# A nanobody against a bacterial DUF4926 domain-containing protein

The target was a bacterial DUF4926 domain-containing protein.

Target sequence: MSIKEHDCVVLTADLPKEGLKAGDVGTVVHIHGGGVAYEIEFMTFAGKTIAVATVEASDVRPVGERDVSHVRELASAFAGSRCSF

Starting nanobody, numbered sequentially along the chain: QVKLQESGGGLVQPGGSLRLSCASSVPVDIFRLTGWYRQAPGKQRELVAGIFSSGGAAYADSVKGRFTISRDDAKNTVFLQMNSLTTEDTAVYYCNAFTYRDGRSYDYWGQGTQVTVSS

Here is the predicted structure of the unmutated complex.
Amino acid sequence: MSIKEHDCVVLTADLPKEGLKAGDVGTVVHIHGGGVAYEIEFMTFAGKTIAVATVEASDVRPVGERDVSHVRELASAFAGSRCSF
Amino acid sequence: QVKLQESGGGLVQPGGSLRLSCASSVPVDIFRLTGWYRQAPGKQRELVAGIFSSGGAAYADSVKGRFTISRDDAKNTVFLQMNSLTTEDTAVYYCNAFTYRDGRSYDYWGQGTQVTVSS
């Protein structure tokens, strides 16, 4: 299954340094080495960017047809861009 | 202005080793990914190895177990140790540094260093 620039993807592992957890959804903004790793933008629903993280291919998956939206509140507030669903 | 300078390329026999160096004019820990691409004649440039700002590394399948990337932040230098070289590794090797800022990708490239694996 091919992940493309601008796709929404789901973390399959925690990224503790960025305050992100498995299940968090982000948008691919750059692809490294044809899919070895990705730059992924994560943001709140208010449009605040939490982080742009470099994530290995094994730590993300495409958003699936059976995925349902879920809300996770951050421990602290930050500003940024938004993900389109 | 970011400048990247490769060194360590050359001619080596199959089974041999080389160590490439990439010196950066700025601290390398500011980049999201720093590493090495290569381009063989008639082929597309491909990622060989990259080291993340976090210190983790990623490798192309073709070089796993043979190549090791490392970073010396005090010297602003990234290294590629290349062992068990084959003729398939013959290419120009380019140092690359990547950053992402304000919705834009920025790549910085060295001029390249030739690696030739030949009997």
């Amino acid at each position: 299954m091919s992940i493309k620039e601008h796709d929404c993807v789901v973390l399959t592992a925690d990224l503790p340094k960025e305050g992100l957890k498995a299940g968090d959804v982000g948008t691919v903004v750059h692809i490294h080495g044809g899919g070895v790793a990705y730059e992924i933008e994560f943001m709140t629903f208010a449009g605040k960017t939490i982080a742009v993280a470099t994530v290995e291919a094994s730590d993300v998956r495409p958003v699936g047809e059976r995925d349902v939206s879920h809300v996770r509140e951050l421990a602290s507030a930050f500003a940024g861009s938004r993900c389109s669903f | 202005q970011v400048k990247l300078q490769e060194s360590g390329g050359g001619l080596v026999q199959p089974g041999g080793s080389l160590r490439l160096s990439c010196a950066s004019s700025v601290p390398v820990d500011i980049f999201r990914l720093t590493g090495w691409y290569r381009q063989a004649p008639g082929k597309q440039r491909e990622l060989v190895a990259g080291i993340f700002s976090s210190g983790g590394a990623a490798y192309a399948d073709s070089v796993k177990g043979r190549f090791t990337i490392s970073r010396d932040d005090a010297k602003n230098t990234v290294f590629l140790q290349m062992n068990s070289l084959t003729t398939e590794d013959t290419a120009v090797y380019y140092c690359n540094a990547f950053t992402y800022r304000d919705g834009r990708s920025y790549d910085y490239w060295g001029q390249g260093t030739q690696v030739t694996v030949s009997s």

All structures and effects on binding here are computational predictions, and none was measured experimentally.

## The CDR loops along the target's strands

The first candidate combined R32→K in the binder's CDR1 with Y100→E in CDR3, and was expected to be a weaker binder than the start. R32 had formed a salt bridge with target E39 and a hydrogen bond to the backbone of target V52, while Y100 lay against target V29 and V52. Neither new residue could be placed reliably, so I can only suspect that glutamate suited those valines poorly.

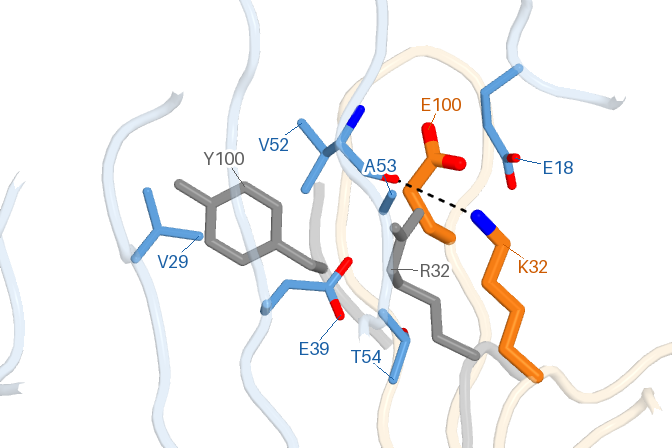
R32→K and Y100→E, with old side chains gray, new ones orange, and target residues including V29, E39 and V52 blue. These views use one predicted model apiece and draw its polar contacts as dashes; the discussion ignores those that don't recur across predictions.

In CDR2, F52→P with A58→L was predicted to boost binding greatly, and this candidate became the incumbent. F52 had covered target A37, T54 and E56. Proline kept only T54, while L58 reached E56, where alanine had merely grazed target V36. Binder Y37 gained a hydrogen bond to the backbone of target G33, and the binder's S54 backbone one to target K17, although binder S105 lost its bond to target H30. Redistributing bulk may have seated the loop better, but neither replacement was tested alone.

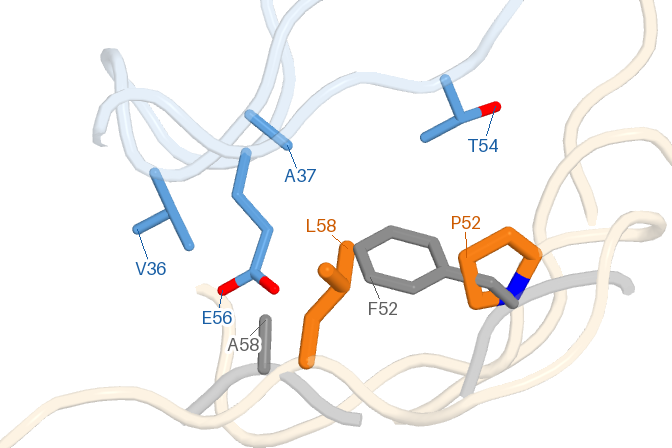
F52→P and A58→L beside target V36, A37, T54 and E56.

With R32→P, the modelled interaction got weaker. The proline backbone hydrogen-bonded to target T54, but arginine's contacts with target E39 and V52 disappeared. Binder Y37 also let go of target G33, while S105 regained target H30. Leaving E39 without a partner at this position probably contributed.

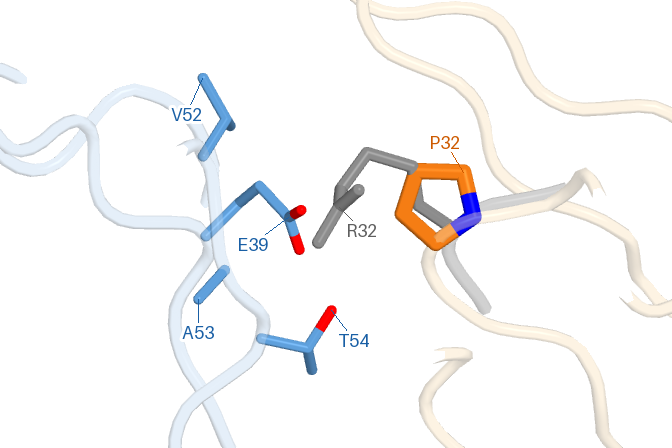
R32→P near target E39, V52 and T54.

The pair L33→I and S54→P was strongly disfavored by the calculation. L33 had rested against target H32 and T54, which isoleucine only brushed. P54 hardly reached target E18, and the backbone bond to target K17 was gone. Both new residues restrict the backbone, so either could have spoiled the fit.

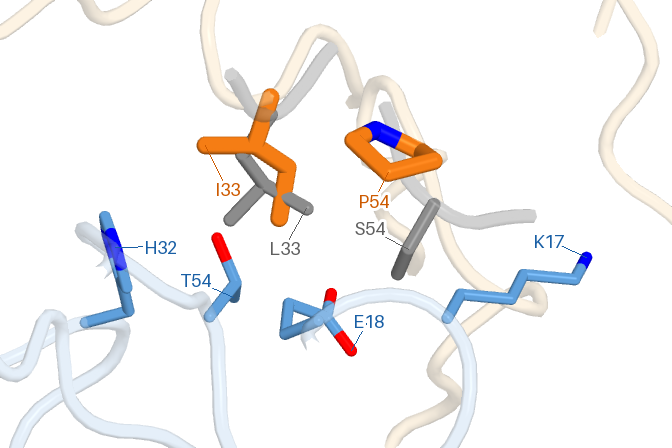
L33→I and S54→P with target K17, E18, H32 and T54.

Combining L33→V with P52→Y was predicted to diminish binding sharply. Valine kept target H32 but lost T54. Tyrosine retained contact with target T54 and hydrogen-bonded to E56; binder L58 picked up target V36, and binder Y100 bonded to target E41. These gains apparently did not offset the shorter side chain at 33, the renewed bulk at 52, or the loss of binder S54's bond to target K17.

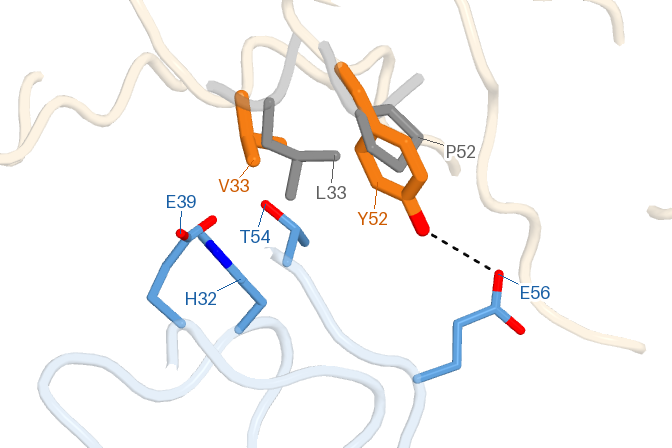
L33→V and P52→Y among target H32, E39, T54 and E56.

A candidate carrying S54→W and Y100→I was expected to be a weaker binder. Tryptophan only skimmed target K17, E18 and T54, without serine's backbone bond. Isoleucine sat against target E39 instead of V29 and V52, trading a hydrophobic patch for a charged neighbour, which seemed a poor exchange. The bond from binder Y37 to target G33 went too.

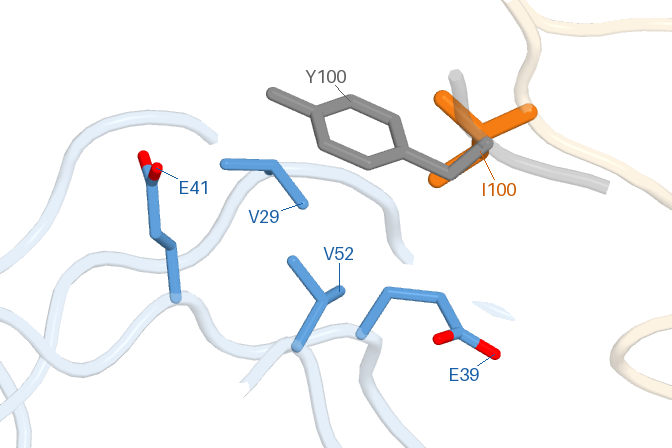
Y100→I with target V29, E39, E41 and V52.

The calculation disfavored Y59→F together with Y100→N. Either ring at binder position 59 made only glancing contact with target V36, whereas N100 left target V29 and V52 and found no lasting partner. Losing the aromatic cover over those valines was the likelier cause, though the pairing prevented a firm assignment.

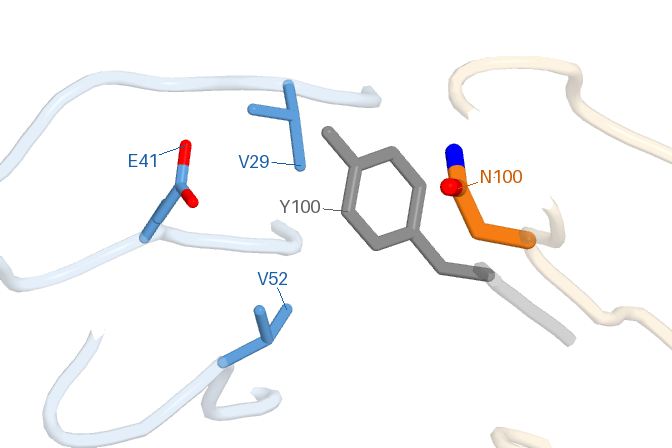
Y100→N near target V29, E41 and V52.

When S54→W was paired with A57→H, the modelled interaction weakened. This time tryptophan preserved the backbone bond to target K17 and added a bond to the backbone of target T54. Histidine, like alanine, scarcely met target E56, and binder S105 regained target H30. These contacts did not explain the decline.

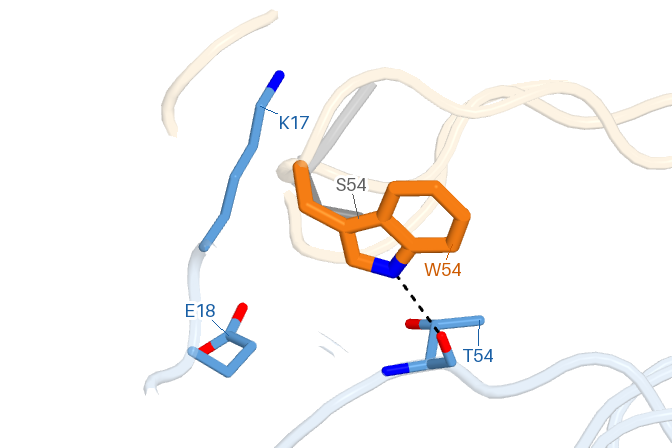
S54→W beside target K17, E18 and T54.

## CDR1 and target H32, E39 and T54

On its own, R32→N was predicted to boost binding, and it joined P52 and L58 in the incumbent. Asparagine gave up the salt bridge and the contacts with target V52, but stayed against target E39, hydrogen-bonded to it, and bonded through its backbone to target T54. Proline had also made that backbone bond, so the advantage plausibly lay in reaching T54 while still engaging E39 with a compact polar side chain.

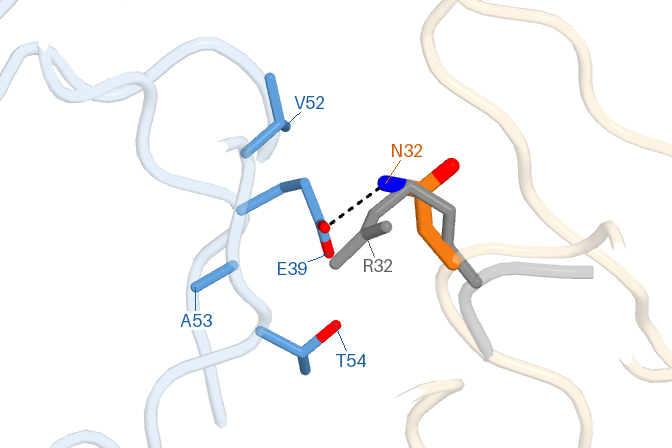
R32→N with target E39, V52, A53 and T54.

L33→I, now tested alone, was expected to give a weaker binder. Close contact with target H32 and T54 again became marginal, binder N32 lost its backbone bond to T54, and framework L47 came away from H32. Since leucine and isoleucine are isomers, shape was the likely problem: branching next to the backbone seemed ill suited to this site.

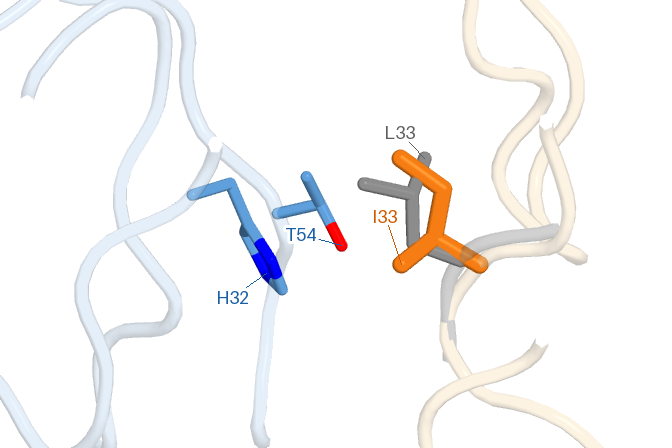
L33→I beside target H32 and T54.

The replacement L33→M left predicted binding essentially unchanged, so leucine stayed. Methionine held target H32 but not T54, and binder L47 lost H32. In CDR3, Y100 gained contact with target E41 and S105 bonded to the backbone of target V29. A flexible, unbranched side chain appeared tolerable, with gains and losses roughly cancelling.

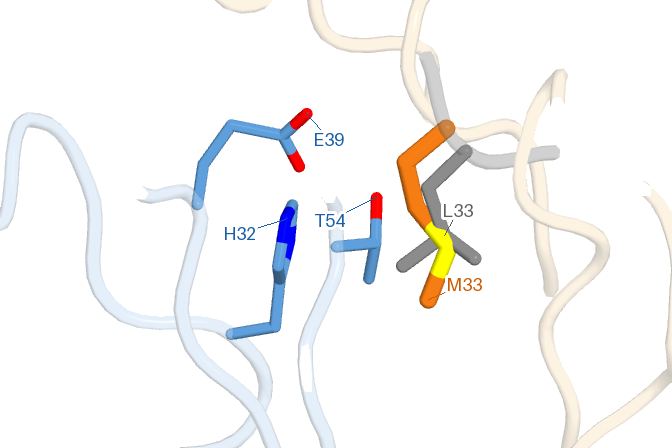
L33→M near target H32, E39 and T54.

Making L33→M and S54→N together produced no appreciable change in the modelled interaction, and neither was kept. S54 had been hydrogen-bonded to target K17 and E18. Asparagine kept E18, lay against target A53 and T54, and bonded to the T54 backbone. The shifts seen with methionine alone recurred, and binder N32 lost its backbone bond to T54, so the new contacts seemed to be an even trade.

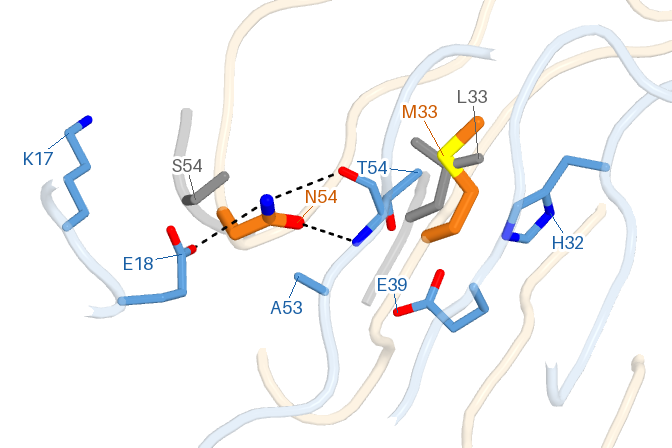
S54→N and L33→M with target K17, E18, H32, A53 and T54.

L33→F with T99→L was favored by the calculation, and both entered the incumbent. Phenylalanine met target H32 and T54 as leucine had, while neither residue at binder position 99 engaged the target persistently. Binder Y100 gained target E41 and D107 gained target H30, although N32 lost its hydrogen bonds to target E39 and T54, and L47 lost target H32. An aromatic ring may suit the histidine, but an indirect effect of L99 on CDR3 was also possible.

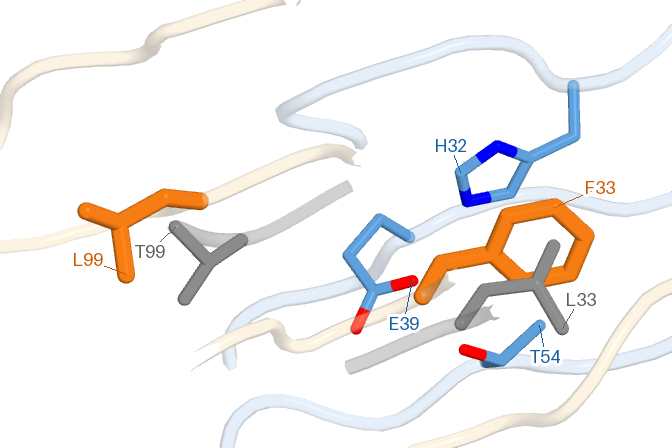
L33→F and T99→L with target H32, E39 and T54.

## CDR3 near target H30, and the neighbouring loops

With D107→F in CDR3, the modelled interaction got much weaker. Both side chains lay against target H30, and the only contact lost was between binder N32 and target E39. A small carboxylate may complement the histidine better than a bulky ring does, but the contacts hardly accounted for so large an effect.

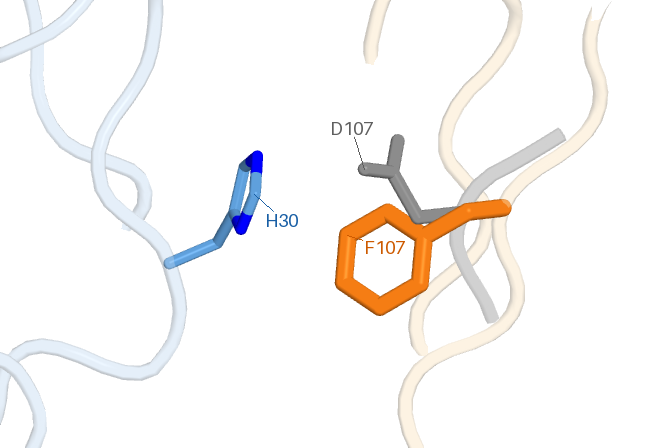
D107→F beside target H30.

S53→W in CDR2 was predicted to neither boost nor diminish binding, and serine remained. A faint contact with target V52 gave way to an equally faint one with target R82, while binder N32 recovered its backbone bond to target T54. The position probably lay too near the rim for size to matter much.

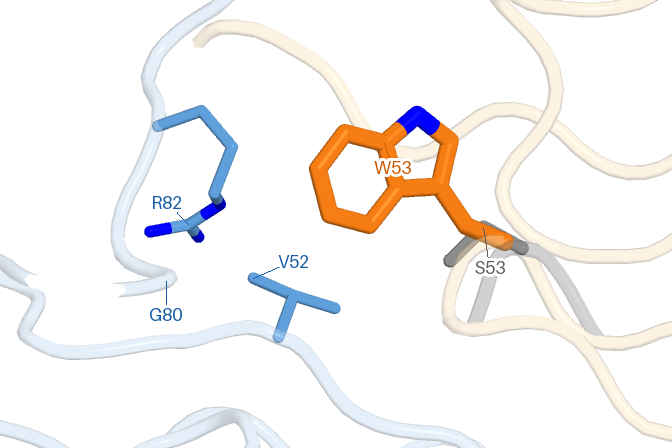
S53→W near target V52, G80 and R82.

The candidate with P52→A and F98→Y was expected to bind about as well as the incumbent, and did not displace it. Alanine met target T54 just as proline had, and tyrosine covered target H30, H32 and E39 like phenylalanine. This suggested that compactness at 52 and a ring at 98 mattered more than exact identity.

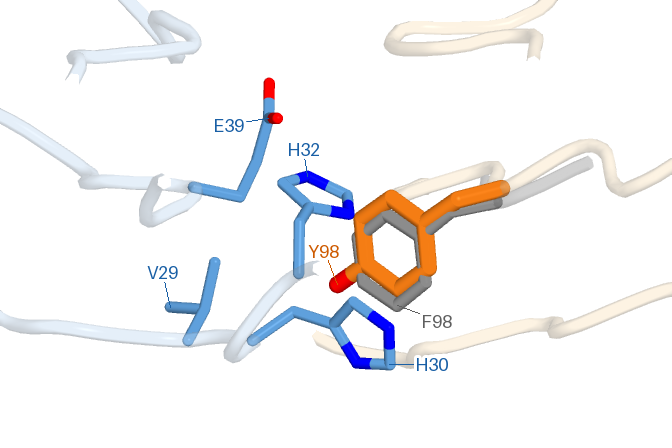
F98→Y with target V29, H30, H32 and E39.

The reversion F33→L, combined with F98→S, was predicted to diminish binding. Leucine still contacted target H32 and T54, but serine only grazed target H30 and H32 and lost E39. Binder S105 replaced D107 against H30, and N32 regained its hydrogen bonds to target E39 and T54. Removing the ring at 98 was a plausible cost, although the reversion may have shared the blame.

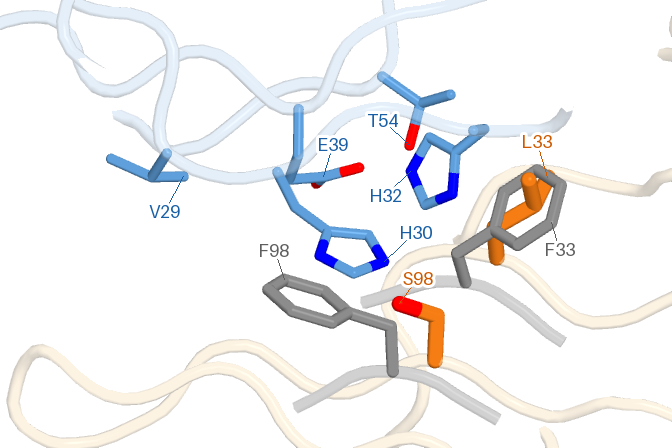
F33→L and F98→S among target H30, H32, E39 and T54.

N32→K with L58→R was disfavored by the calculation. Lysine lay against target V52 rather than E39, despite the charge available there, while arginine turned leucine's contact with target E56 into a salt bridge. Exposed ion pairs often repay little of the cost of shedding water, which may have applied here, but the two replacements could not be separated.

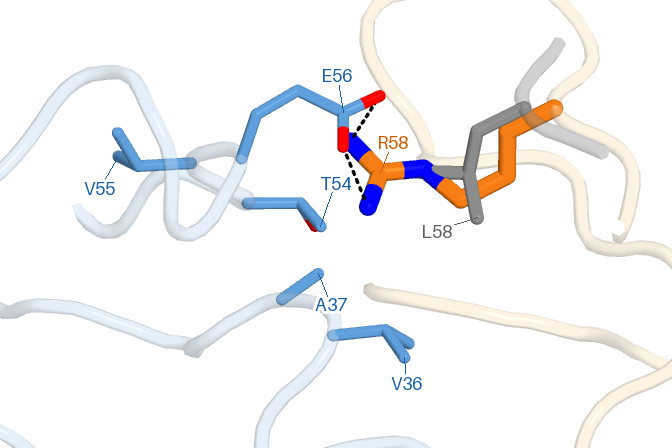
L58→R near target V36, A37, T54 and E56.

## The assembled interface

The best design overall carried R32→N, L33→F, F52→P, A58→L and T99→L. It was expected to be a far stronger binder than the start, and its interface was modelled with confidence.

Final sequence: QVKLQESGGGLVQPGGSLRLSCASSVPVDIFNFTGWYRQAPGKQRELVAGIPSSGGALYADSVKGRFTISRDDAKNTVFLQMNSLTTEDTAVYYCNAFLYRDGRSYDYWGQGTQVTVSS

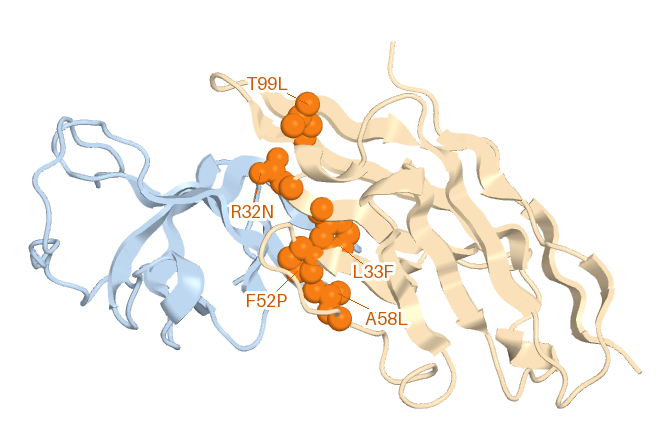
The final complex, with the target pale blue, the binder pale orange, and side chains that differ from the start as orange spheres.

The predictions favored aromatic cover over the target's strands: binder F33 against target H32 and T54, F or Y at 98 against target H30, H32 and E39, and Y100 across target V29, E41 and V52. In CDR2 they favored a compact residue at 52 beside target T54, together with L58 against target E56 and S54 bonding through its backbone to target K17. Small polar side chains did best at binder position 32, where asparagine met target E39, and at 107, where aspartate met target H30. Framework Y37 and L47 completed the site around target G33 and V36.

The calculations argued most directly against isoleucine at binder position 33, proline at 32 and phenylalanine at 107. Paired replacements also cast doubt on valine at 33, large rings at 52, proline or tryptophan at 54, and removing the rings at 98 or 100. Although target E39 and E56 are acidic, the predictions favored well-fitting neutral partners for them over the positively charged ones tried.